# Antibody Fv variants against a bacterial glyoxalase

Target, a bacterial glyoxalase (residues unprefixed): MLTDSKVMANIPAADLERARRFYADKLGLEPTDENPGGLFYTTAGGTSFHLYETDQAGKAGHTIAQFHVADVRKEVDDLGTKGISFEHYDMPGVTWDGDVAGMGDAGHAAWFKDSEDNILCIDDMVPA

Starting Fv (heavy chain H:, light chain L:, each numbered sequentially): VH: QITLKESGPTLVKPTQTLTLTCTFSGFSADDVLFKLSWIRQPPGKALEWLASIFSMYPNLYNPSLKSRLTVTKDTSKNQVVLTMTNMDPVDTATYYCARLRLTEDRYWGQGTLVTVSS VL: DIQMTQSPSSLSTSVGDRVTITCRASQDIYSYLAWYQQKPGKAPKLLIYDASKLKSGVASRFSGSGSGTDFTFTISSLQPEDVATYFCQQSRGYPLTFGQGTKLEIK

A model of the two together, with the target as the first chain:
Amino acid sequence: MLTDSKVMANIPAADLERARRFYADKLGLEPTDENPGGLFYTTAGGTSFHLYETDQAGKAGHTIAQFHVADVRKEVDDLGTKGISFEHYDMPGVTWDGDVAGMGDAGHAAWFKDSEDNILCIDDMVPA
Amino acid sequence: QITLKESGPTLVKPTQTLTLTCTFSGFSADDVLFKLSWIRQPPGKALEWLASIFSMYPNLYNPSLKSRLTVTKDTSKNQVVLTMTNMDPVDTATYYCARLRLTEDRYWGQGTLVTVSS
Amino acid sequence: DIQMTQSPSSLSTSVGDRVTITCRASQDIYSYLAWYQQKPGKAPKLLIYDASKLKSGVASRFSGSGSGTDFTFTISSLQPEDVATYFCQQSRGYPLTFGQGTKLEIK
Repeated sequence: MLTDSKVMANIPAADLERARRFYADKLGLEPTDENPGGLFYTTAGGTSFHLYETDQAGKAGHTIAQFHVADVRKEVDDLGTKGISFEHYDMPGVTWDGDVAGMGDAGHAAWFKDSEDNILCIDDMVPA
Repeated sequence: QITLKESGPTLVKPTQTLTLTCTFSGFSADDVLFKLSWIRQPPGKALEWLASIFSMYPNLYNPSLKSRLTVTKDTSKNQVVLTMTNMDPVDTATYYCARLRLTEDRYWGQGTLVTVSS
Repeated sequence: DIQMTQSPSSLSTSVGDRVTITCRASQDIYSYLAWYQQKPGKAPKLLIYDASKLKSGVASRFSGSGSGTDFTFTISSLQPEDVATYFCQQSRGYPLTFGQGTKLEIK
């Protein structure tokens, strides 16, 4: 049974070095390790993901990873200064304030694409 | 505190099998990102990578030595073992185990000199 | 296999001088390059990783630059304790490979 297992996300990249540069330059994330299968990242929040090369990157059409942050508005501003454009979706019950989606009392979220066209989300609905 | 230490024989006769053990502490053999490498240095010469063992990838071996090398891991003892068959005087070197990540988090054992002679 | 060609093989210079050592990779290794210092009878000590990043606690007179195939290691002002062999290591691909080293001495 998988209830006792650990899970690791696999983020696809059509061009692994382009993705490594984007994650470093725009998101402030450097790889902690490697093997021939790709690059591994461990964040200060204690979780990890695997960035790997495949021609299937950017084809999911949905959010593939979500980062829990302390302040969505602050992160949107910071990422915007790095040249990141944010996505908007027509969703019932969501109030948009610029690039930030308001979720009522639950908190805030924002979406953007990485260099590989993967959709990423940030939110402040769970402590970072 | 991360440490690594190589142990094994310091003198081996030609054709014998060398077995070296790397005992480590300060990180887990069960980590999904576990990686350890064996590297040797003949006296006065460049370092030569021998093998790497990973949690999430098959063992890799130097192609020029592949048929002679085996690396295994003993998780309960925090040990990695290198076996090298058919030793020859040209294999005389200092043998290191090392944890070589992409960050500055890189650690080497002190090395053990293995002399191969009659 | 990725071959690393290092030059010079040895260098003798004076305290206070600028030291420059180069490594050339046989193919693009992006920034997957480290520089080590090794003293006789000791294991290698990491100085520079990711081509240009200084390891914490390493003196600021050490620096690295370059990307792709051509890399440079510099000691801005040589100190007596810098007498050692220096070498590069690529981690772009397996087998991992090392430069032959530069033996640095003070005349």

All structures and shifts in binding are computed predictions, and none has been checked by experiment.

Variant 1. Swapping H:arginine 101 to leucine, H:leucine 102 to serine and L:serine 31 to tyrosine ranks far lower than the start. Originally, H:Arg101 forms a salt bridge with target Asp33, H:Leu102 lies along target Pro31 to Glu34, and L:Ser31 hydrogen-bonds to target Arg20. The variant cannot be placed reliably, so losing these contacts is only a plausible cause.

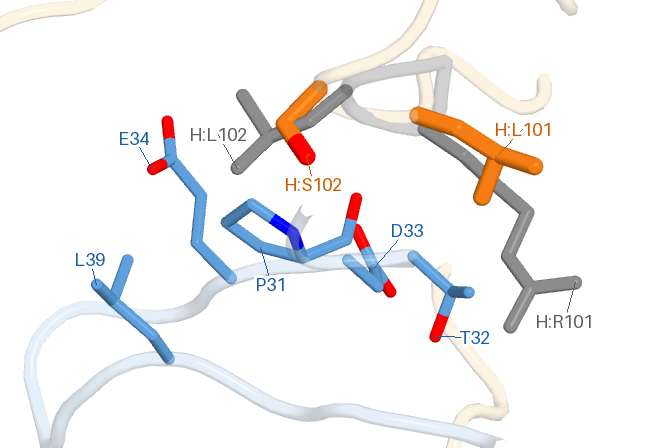
H:Leu102 to serine and H:Arg101 to leucine (old side chains gray, new orange) beside target Pro31 to Glu34 (blue). These views use one predicted model apiece and draw its polar contacts as dashes; the text goes by what most predictions agree on, which may be fewer bonds.

Variant 2. With H:aspartate 31 to glutamate, H:lysine 35 to histidine and H:phenylalanine 54 to histidine, the design ranks higher and becomes the parent sequence. The salt bridges from H:Lys35 to Asp33 and Glu34 go, as does that of H:Arg101. Instead, both histidines hydrogen-bond to Asp33, and H:His54 adds Phe40 to the phenylalanine's Asn35 contact. H:Glu31 only grazes Lys6, though its neighbours now engage that residue. Compact polar rings may suit Asp33 by combining hydrogen bonding with packing.

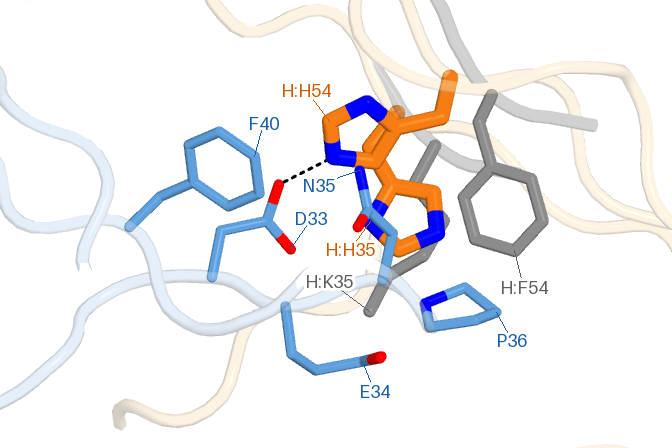
H:Phe54 and H:Lys35 to histidine, with target Asp33, Glu34, Asn35 and Phe40.

Variant 3. H:leucine 33 to asparagine, H:tyrosine 57 to glutamate and L:tyrosine 30 to phenylalanine are together predicted to bind far worse. In the parent sequence, H:Leu33 rests on Phe40, H:Tyr57 on Asn35 to Gly37, and L:Tyr30 on Glu17. No dependable complex emerges, but the polar replacements may serve poorly against Phe40 and Pro36.

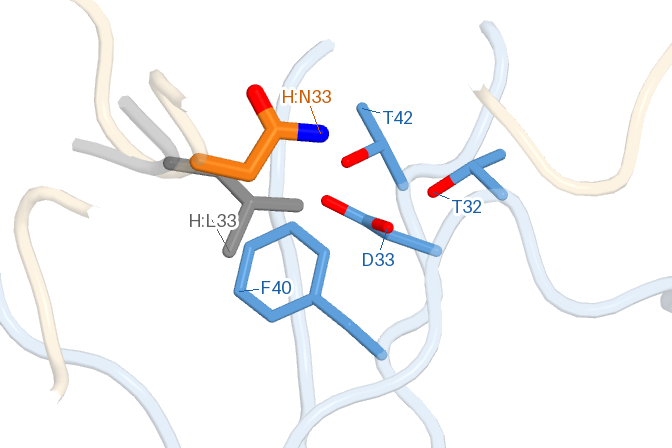
H:Leu33 to asparagine near target Thr32, Asp33 and Phe40.

Variant 4. Reverting H:histidine 35 to lysine and H:histidine 54 to phenylalanine, alongside L:arginine 92 to lysine, ranks lower. The original heavy-chain salt bridges return, while the histidine bonds to Asp33 and backbone hydrogen bonds with Lys6 and Asn35 disappear. Neither residue at L:92 holds a lasting contact, which suggests that the histidine pair is worth more than the bridges.

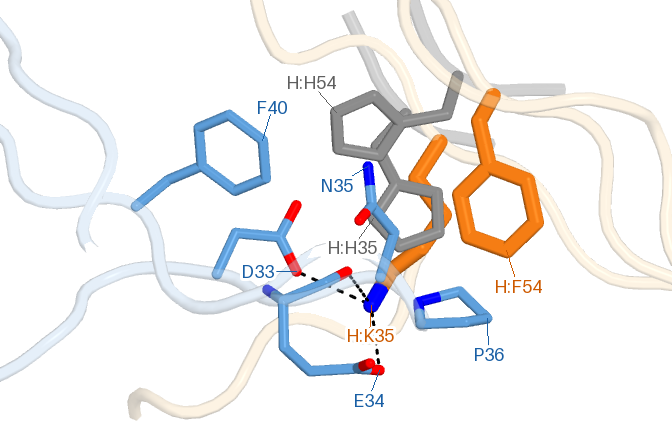
H:His54 to phenylalanine and H:His35 to lysine beside target Asp33 to Pro36.

Variant 5. Changing H:leucine 33 to isoleucine, H:tyrosine 57 to alanine and H:arginine 101 to lysine ranks worse. H:Ile33 reaches Met8 and Asp33 as well as Phe40, and H:Lys101 trades Thr32 packing for a salt bridge with Asp33. However, H:Ala57 gives up Gly37, H:His54 loses its Asp33 bond and Phe40 contact, and H:Asp30 loses its bond to Lys6. These losses may outweigh the gains.

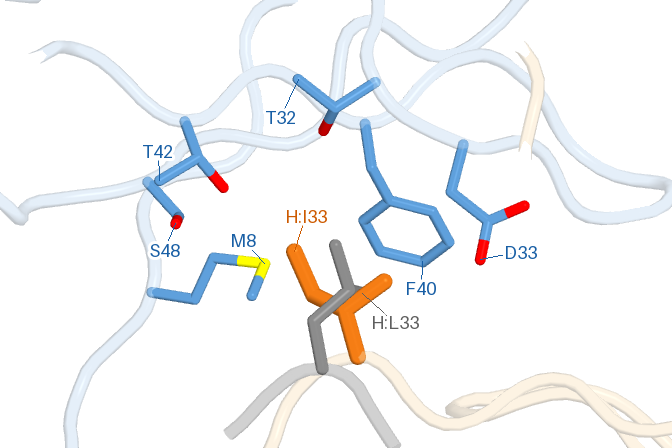
H:Leu33 to isoleucine among target Met8, Asp33 and Phe40.

Variant 6. The combination of H:histidine 35 to isoleucine, H:leucine 102 to isoleucine and L:tyrosine 32 to lysine ranks far lower. Its placement is uncertain, leaving only chemical inference. Isoleucine cannot reproduce the H:His35 hydrogen bond to Asp33, and its branching might disturb the H:Leu102 backbone pairing with Thr32. Lysine would put a positive charge near Arg20, which L:Tyr32 bonds to and leans on.

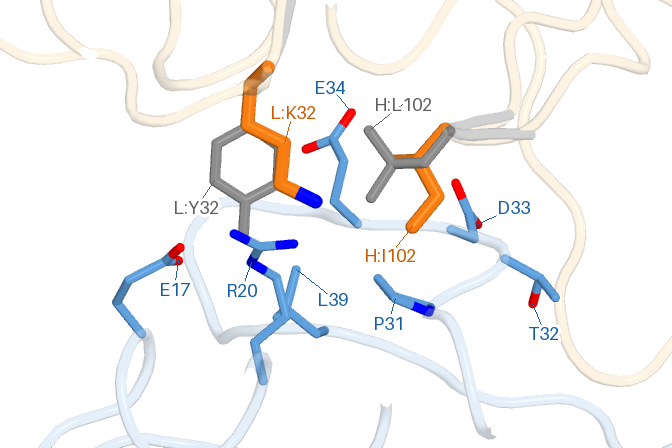
H:Leu102 to isoleucine and L:Tyr32 to lysine, overlaid on the parent's pose, with target Arg20 and Pro31 to Glu34.

Variant 7. H:leucine 102 to lysine, L:tyrosine 30 to phenylalanine and L:aspartate 50 to isoleucine give far worse predicted binding. Removing L:Asp50 should ease repulsion from Glu30, but the swaps also replace the leucine lying along Pro31 to Glu34 and the tyrosine against Glu17. Without a trustworthy structure, the cause stays open.

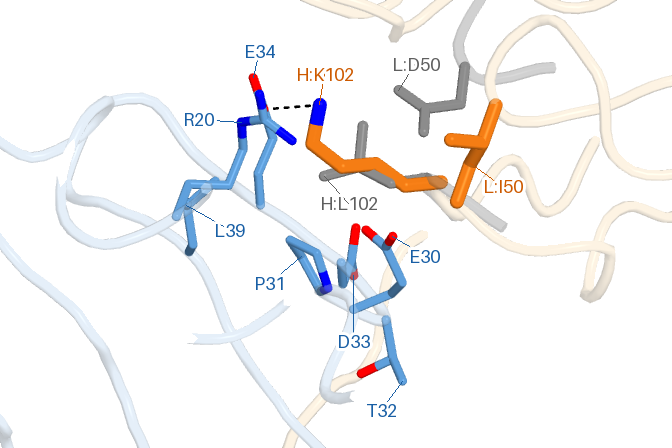
H:Leu102 to lysine and L:Asp50 to isoleucine near target Arg20 and Glu30 to Glu34.

Variant 8. Taking H:histidine 35 to lysine, H:histidine 54 to phenylalanine and H:tyrosine 57 to phenylalanine ranks lower. H:Phe57 covers Asn35 to Gly37 just as tyrosine does. As in variant 4, salt bridges replace the histidine bonds to Asp33 and contacts with Lys6 are lost, again pointing to the histidine pair.

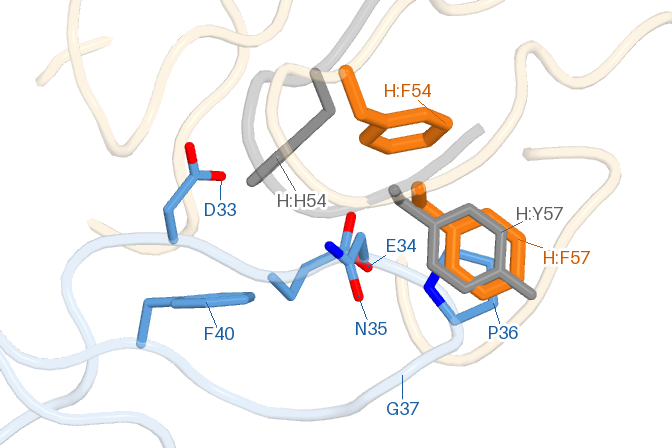
H:His54 and H:Tyr57 to phenylalanine along target Asp33 to Gly37.

Variant 9. After H:aspartate 30 to serine, H:tyrosine 57 to phenylalanine and L:tyrosine 32 to leucine, the Fv is predicted to bind worse. H:Phe57 preserves its packing, but H:Ser30 only brushes Lys6, where aspartate makes a backbone hydrogen bond. L:Leu32, shorter and lacking a hydroxyl, keeps neither Arg20 nor Leu39, and H:His54 loses its Asp33 bond. Any of these losses could contribute.

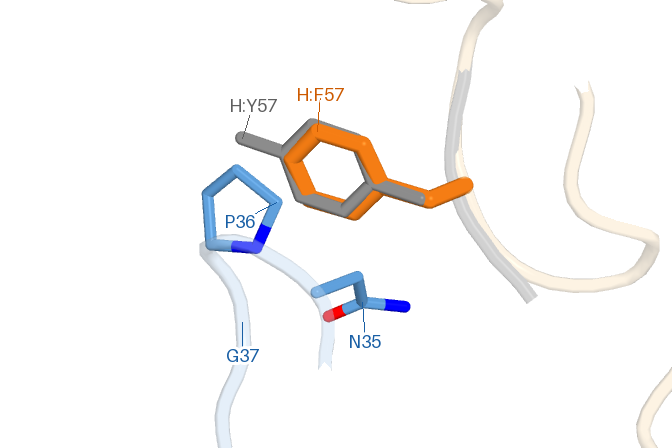
H:Tyr57 to phenylalanine against target Asn35, Pro36 and Gly37.

Variant 10. Swapping H:histidine 35 to tyrosine, H:tyrosine 57 to threonine and H:leucine 60 to valine ranks far worse. The bound arrangement is unresolved. Tyrosine may be too bulky for the histidine's place against Asp33, and the other swaps shorten two side chains that cover Pro36.

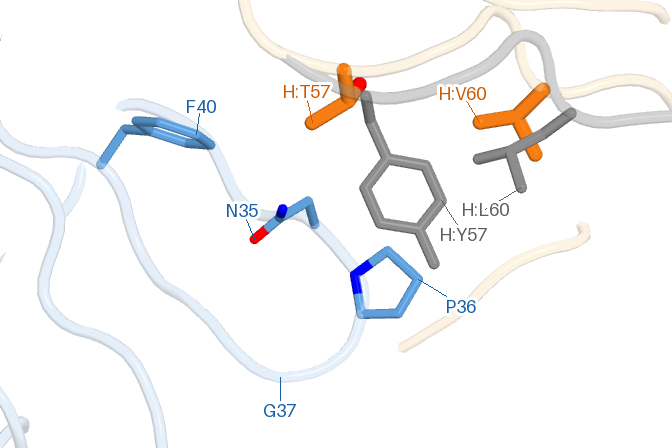
H:Tyr57 to threonine and H:Leu60 to valine around target Asn35 to Gly37.

Variant 11. With H:histidine 54 to aspartate, H:arginine 101 to leucine and L:tyrosine 94 to threonine, the design ranks far lower. No reliable pose results. Aspartate would face Asp33 with a like charge in place of a hydrogen bond, just as the nearby arginine is removed. Threonine is probably too short to replace L:Tyr94 along Glu34 to Pro36.

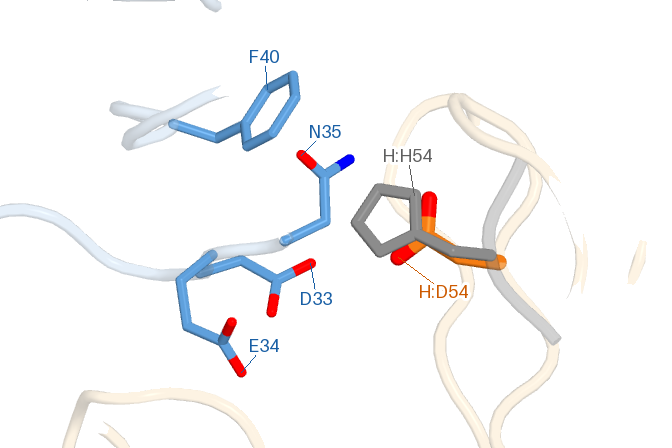
H:His54 to aspartate, overlaid on the parent's pose, near target Asp33, Asn35 and Phe40.

Variant 12. H:valine 32 to leucine, H:methionine 56 to phenylalanine and H:threonine 103 to glutamine are predicted to bind better, and all enter the parent sequence. H:Phe56 takes over methionine's packing on Met8 and Phe40, where an aromatic ring may fit well. H:Gln103 exchanges Thr32 for Glu30 and a hydrogen bond to the Pro31 backbone. H:Leu32 leaves Lys6 and skims Ser48, while H:His54 loses its Asp33 bond and Phe40 contact, so the contacts explain the gain only partly.

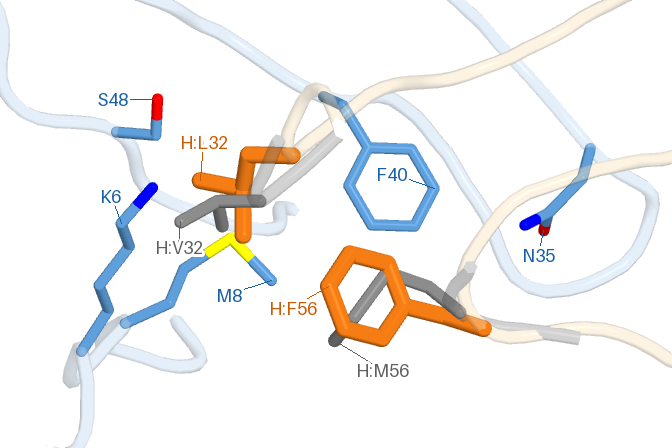
H:Met56 to phenylalanine and H:Val32 to leucine with target Lys6, Met8, Phe40 and Ser48.

Variant 13. Changing H:phenylalanine 34 to aspartate, H:tyrosine 57 to phenylalanine and L:tyrosine 94 to leucine ranks far worse. The complex is too uncertain to read. Leucine cannot make the L:Tyr94 hydrogen bond to Glu34. H:Phe34 hardly meets Asp33, but an aspartate there might repel it or unsettle the antibody loop.

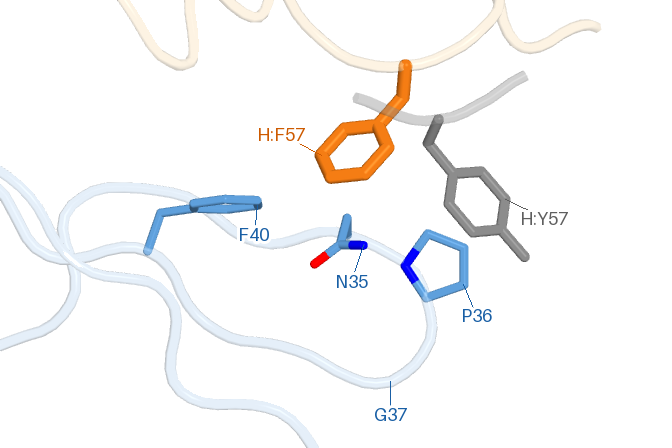
H:Tyr57 to phenylalanine beside target Asn35 to Gly37 and Phe40.

Variant 14. The set H:leucine 33 to isoleucine, H:tyrosine 57 to threonine and L:arginine 92 to lysine ranks higher and becomes the parent sequence. H:Ile33 keeps Phe40 and trades Thr32 for Met8 and Asp33. Nearby, H:Leu32 settles onto Lys6 and Met8, and H:Asp30 regains its backbone bond to Lys6. H:Thr57 gives up most of tyrosine's packing, and L:Lys92 just grazes Glu17. Fuller coverage of Met8 may explain the gain, although H:Ile33 also appears in lower-ranking variant 5, so context probably matters.

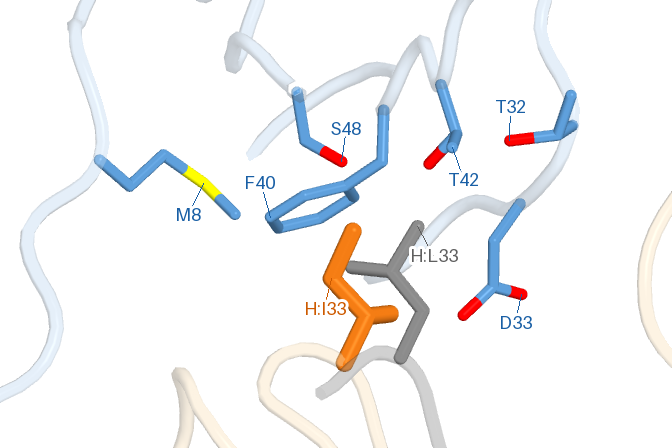
H:Leu33 to isoleucine with target Met8, Thr32, Asp33 and Phe40.

Variant 15. H:histidine 54 to tyrosine, H:glutamine 103 to threonine and L:tyrosine 30 to lysine rank far lower. H:Tyr54 bonds to Glu34 instead of Asp33 and leaves Phe40. H:Thr103 rests on Thr32 without the Pro31 bond, and backbone bonds with Lys6 and Asn35 vanish. L:Lys30 still touches Glu17 but forms no salt bridge that might compensate.

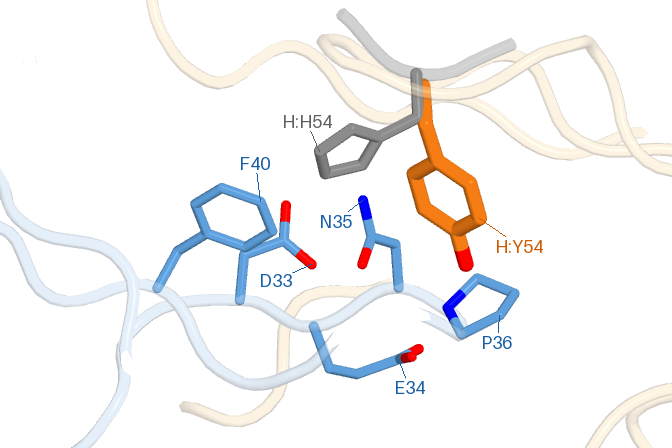
H:His54 to tyrosine near target Asp33, Glu34, Asn35 and Phe40.

Variant 16. With L:tyrosine 30 to lysine, L:serine 31 to tyrosine and L:serine 91 to histidine, predicted binding is far worse. Local contacts do not account for this: L:Lys30 stays on Glu17, L:Tyr31 gains a hydrogen bond and packing with Arg20, and L:His91 loses only a faint Glu34 contact. The cost may lie in the heavy chain, where H:His54 loses its Asp33 bond and Phe40 contact, or in the lysine shared with variant 15.

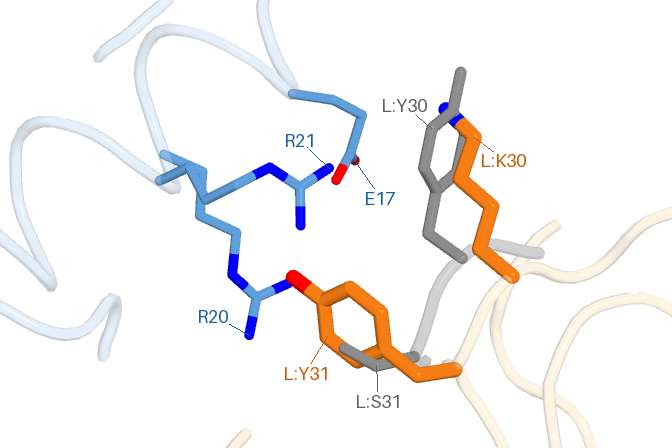
L:Ser31 to tyrosine and L:Tyr30 to lysine beside target Glu17, Arg20 and Arg21.

Variant 17. Swapping H:isoleucine 33 to glycine, H:histidine 54 to phenylalanine and H:phenylalanine 56 to methionine ranks worse. Glycine loses Met8 and scarcely reaches Asp33 or Phe40, and H:Phe54 cannot hydrogen-bond to Asp33. H:Met56 keeps Met8 and Phe40 but lacks the backbone bond with Asn35. Thinner packing and lost hydrogen bonds probably both count.

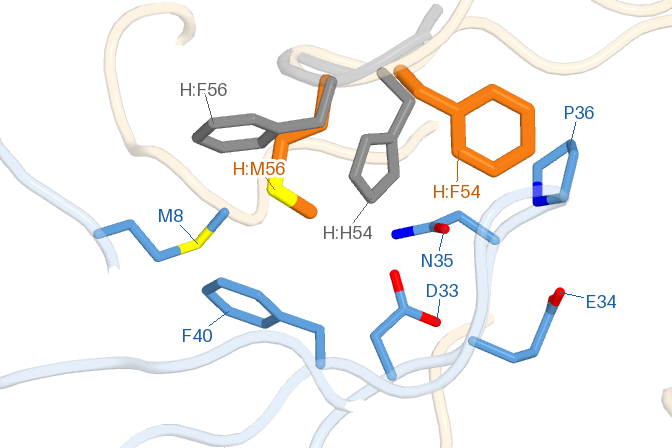
H:His54 to phenylalanine and H:Phe56 to methionine with target Met8, Asp33, Asn35 and Phe40.

The best design is variant 14, which also carries the swaps of variants 2 and 12. It is predicted to bind far better than the start, with a confidently modelled interface.

Final Fv: VH: QITLKESGPTLVKPTQTLTLTCTFSGFSADELIFHLSWIRQPPGKALEWLASIHSFTPNLYNPSLKSRLTVTKDTSKNQVVLTMTNMDPVDTATYYCARLRLQEDRYWGQGTLVTVSS VL: DIQMTQSPSSLSTSVGDRVTITCRASQDIYSYLAWYQQKPGKAPKLLIYDASKLKSGVASRFSGSGSGTDFTFTISSLQPEDVATYFCQQSKGYPLTFGQGTKLEIK

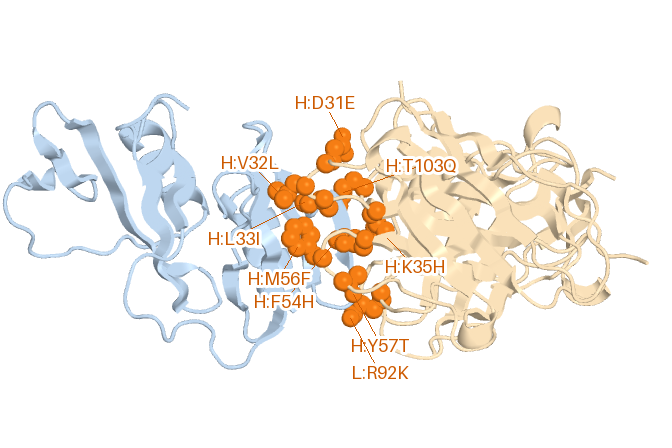
The final complex, with the target pale blue, the binder pale orange and side chains changed from the start as orange spheres.

The predictions favor a binder that follows target Pro31 to Pro36 and covers Met8 and Phe40, though each preference is inferred from grouped swaps. At Asp33 they favor hydrogen-bonding histidines at H:35 and H:54 over the original lysine and phenylalanine, despite fewer salt bridges. Around Met8 and Phe40 they favor substantial hydrophobic side chains: H:Leu32, H:Ile33 and H:Phe56. H:Leu102 and H:Gln103 secure the target backbone at Thr32 and Pro31, while H:Leu60 covers Pro36 and H:57 can be small.

In the light chain, the predictions favor keeping tyrosines at L:30 and L:32 against the Glu17 and Arg20 patch, and at L:94 against Glu34. L:Asp50 and L:Lys53 add salt bridges with Arg20 and Glu30. The swaps to avoid, seen only in lower-ranking combinations, are those that replace either histidine, H:Leu102 or these tyrosines, or put asparagine or glycine at H:33.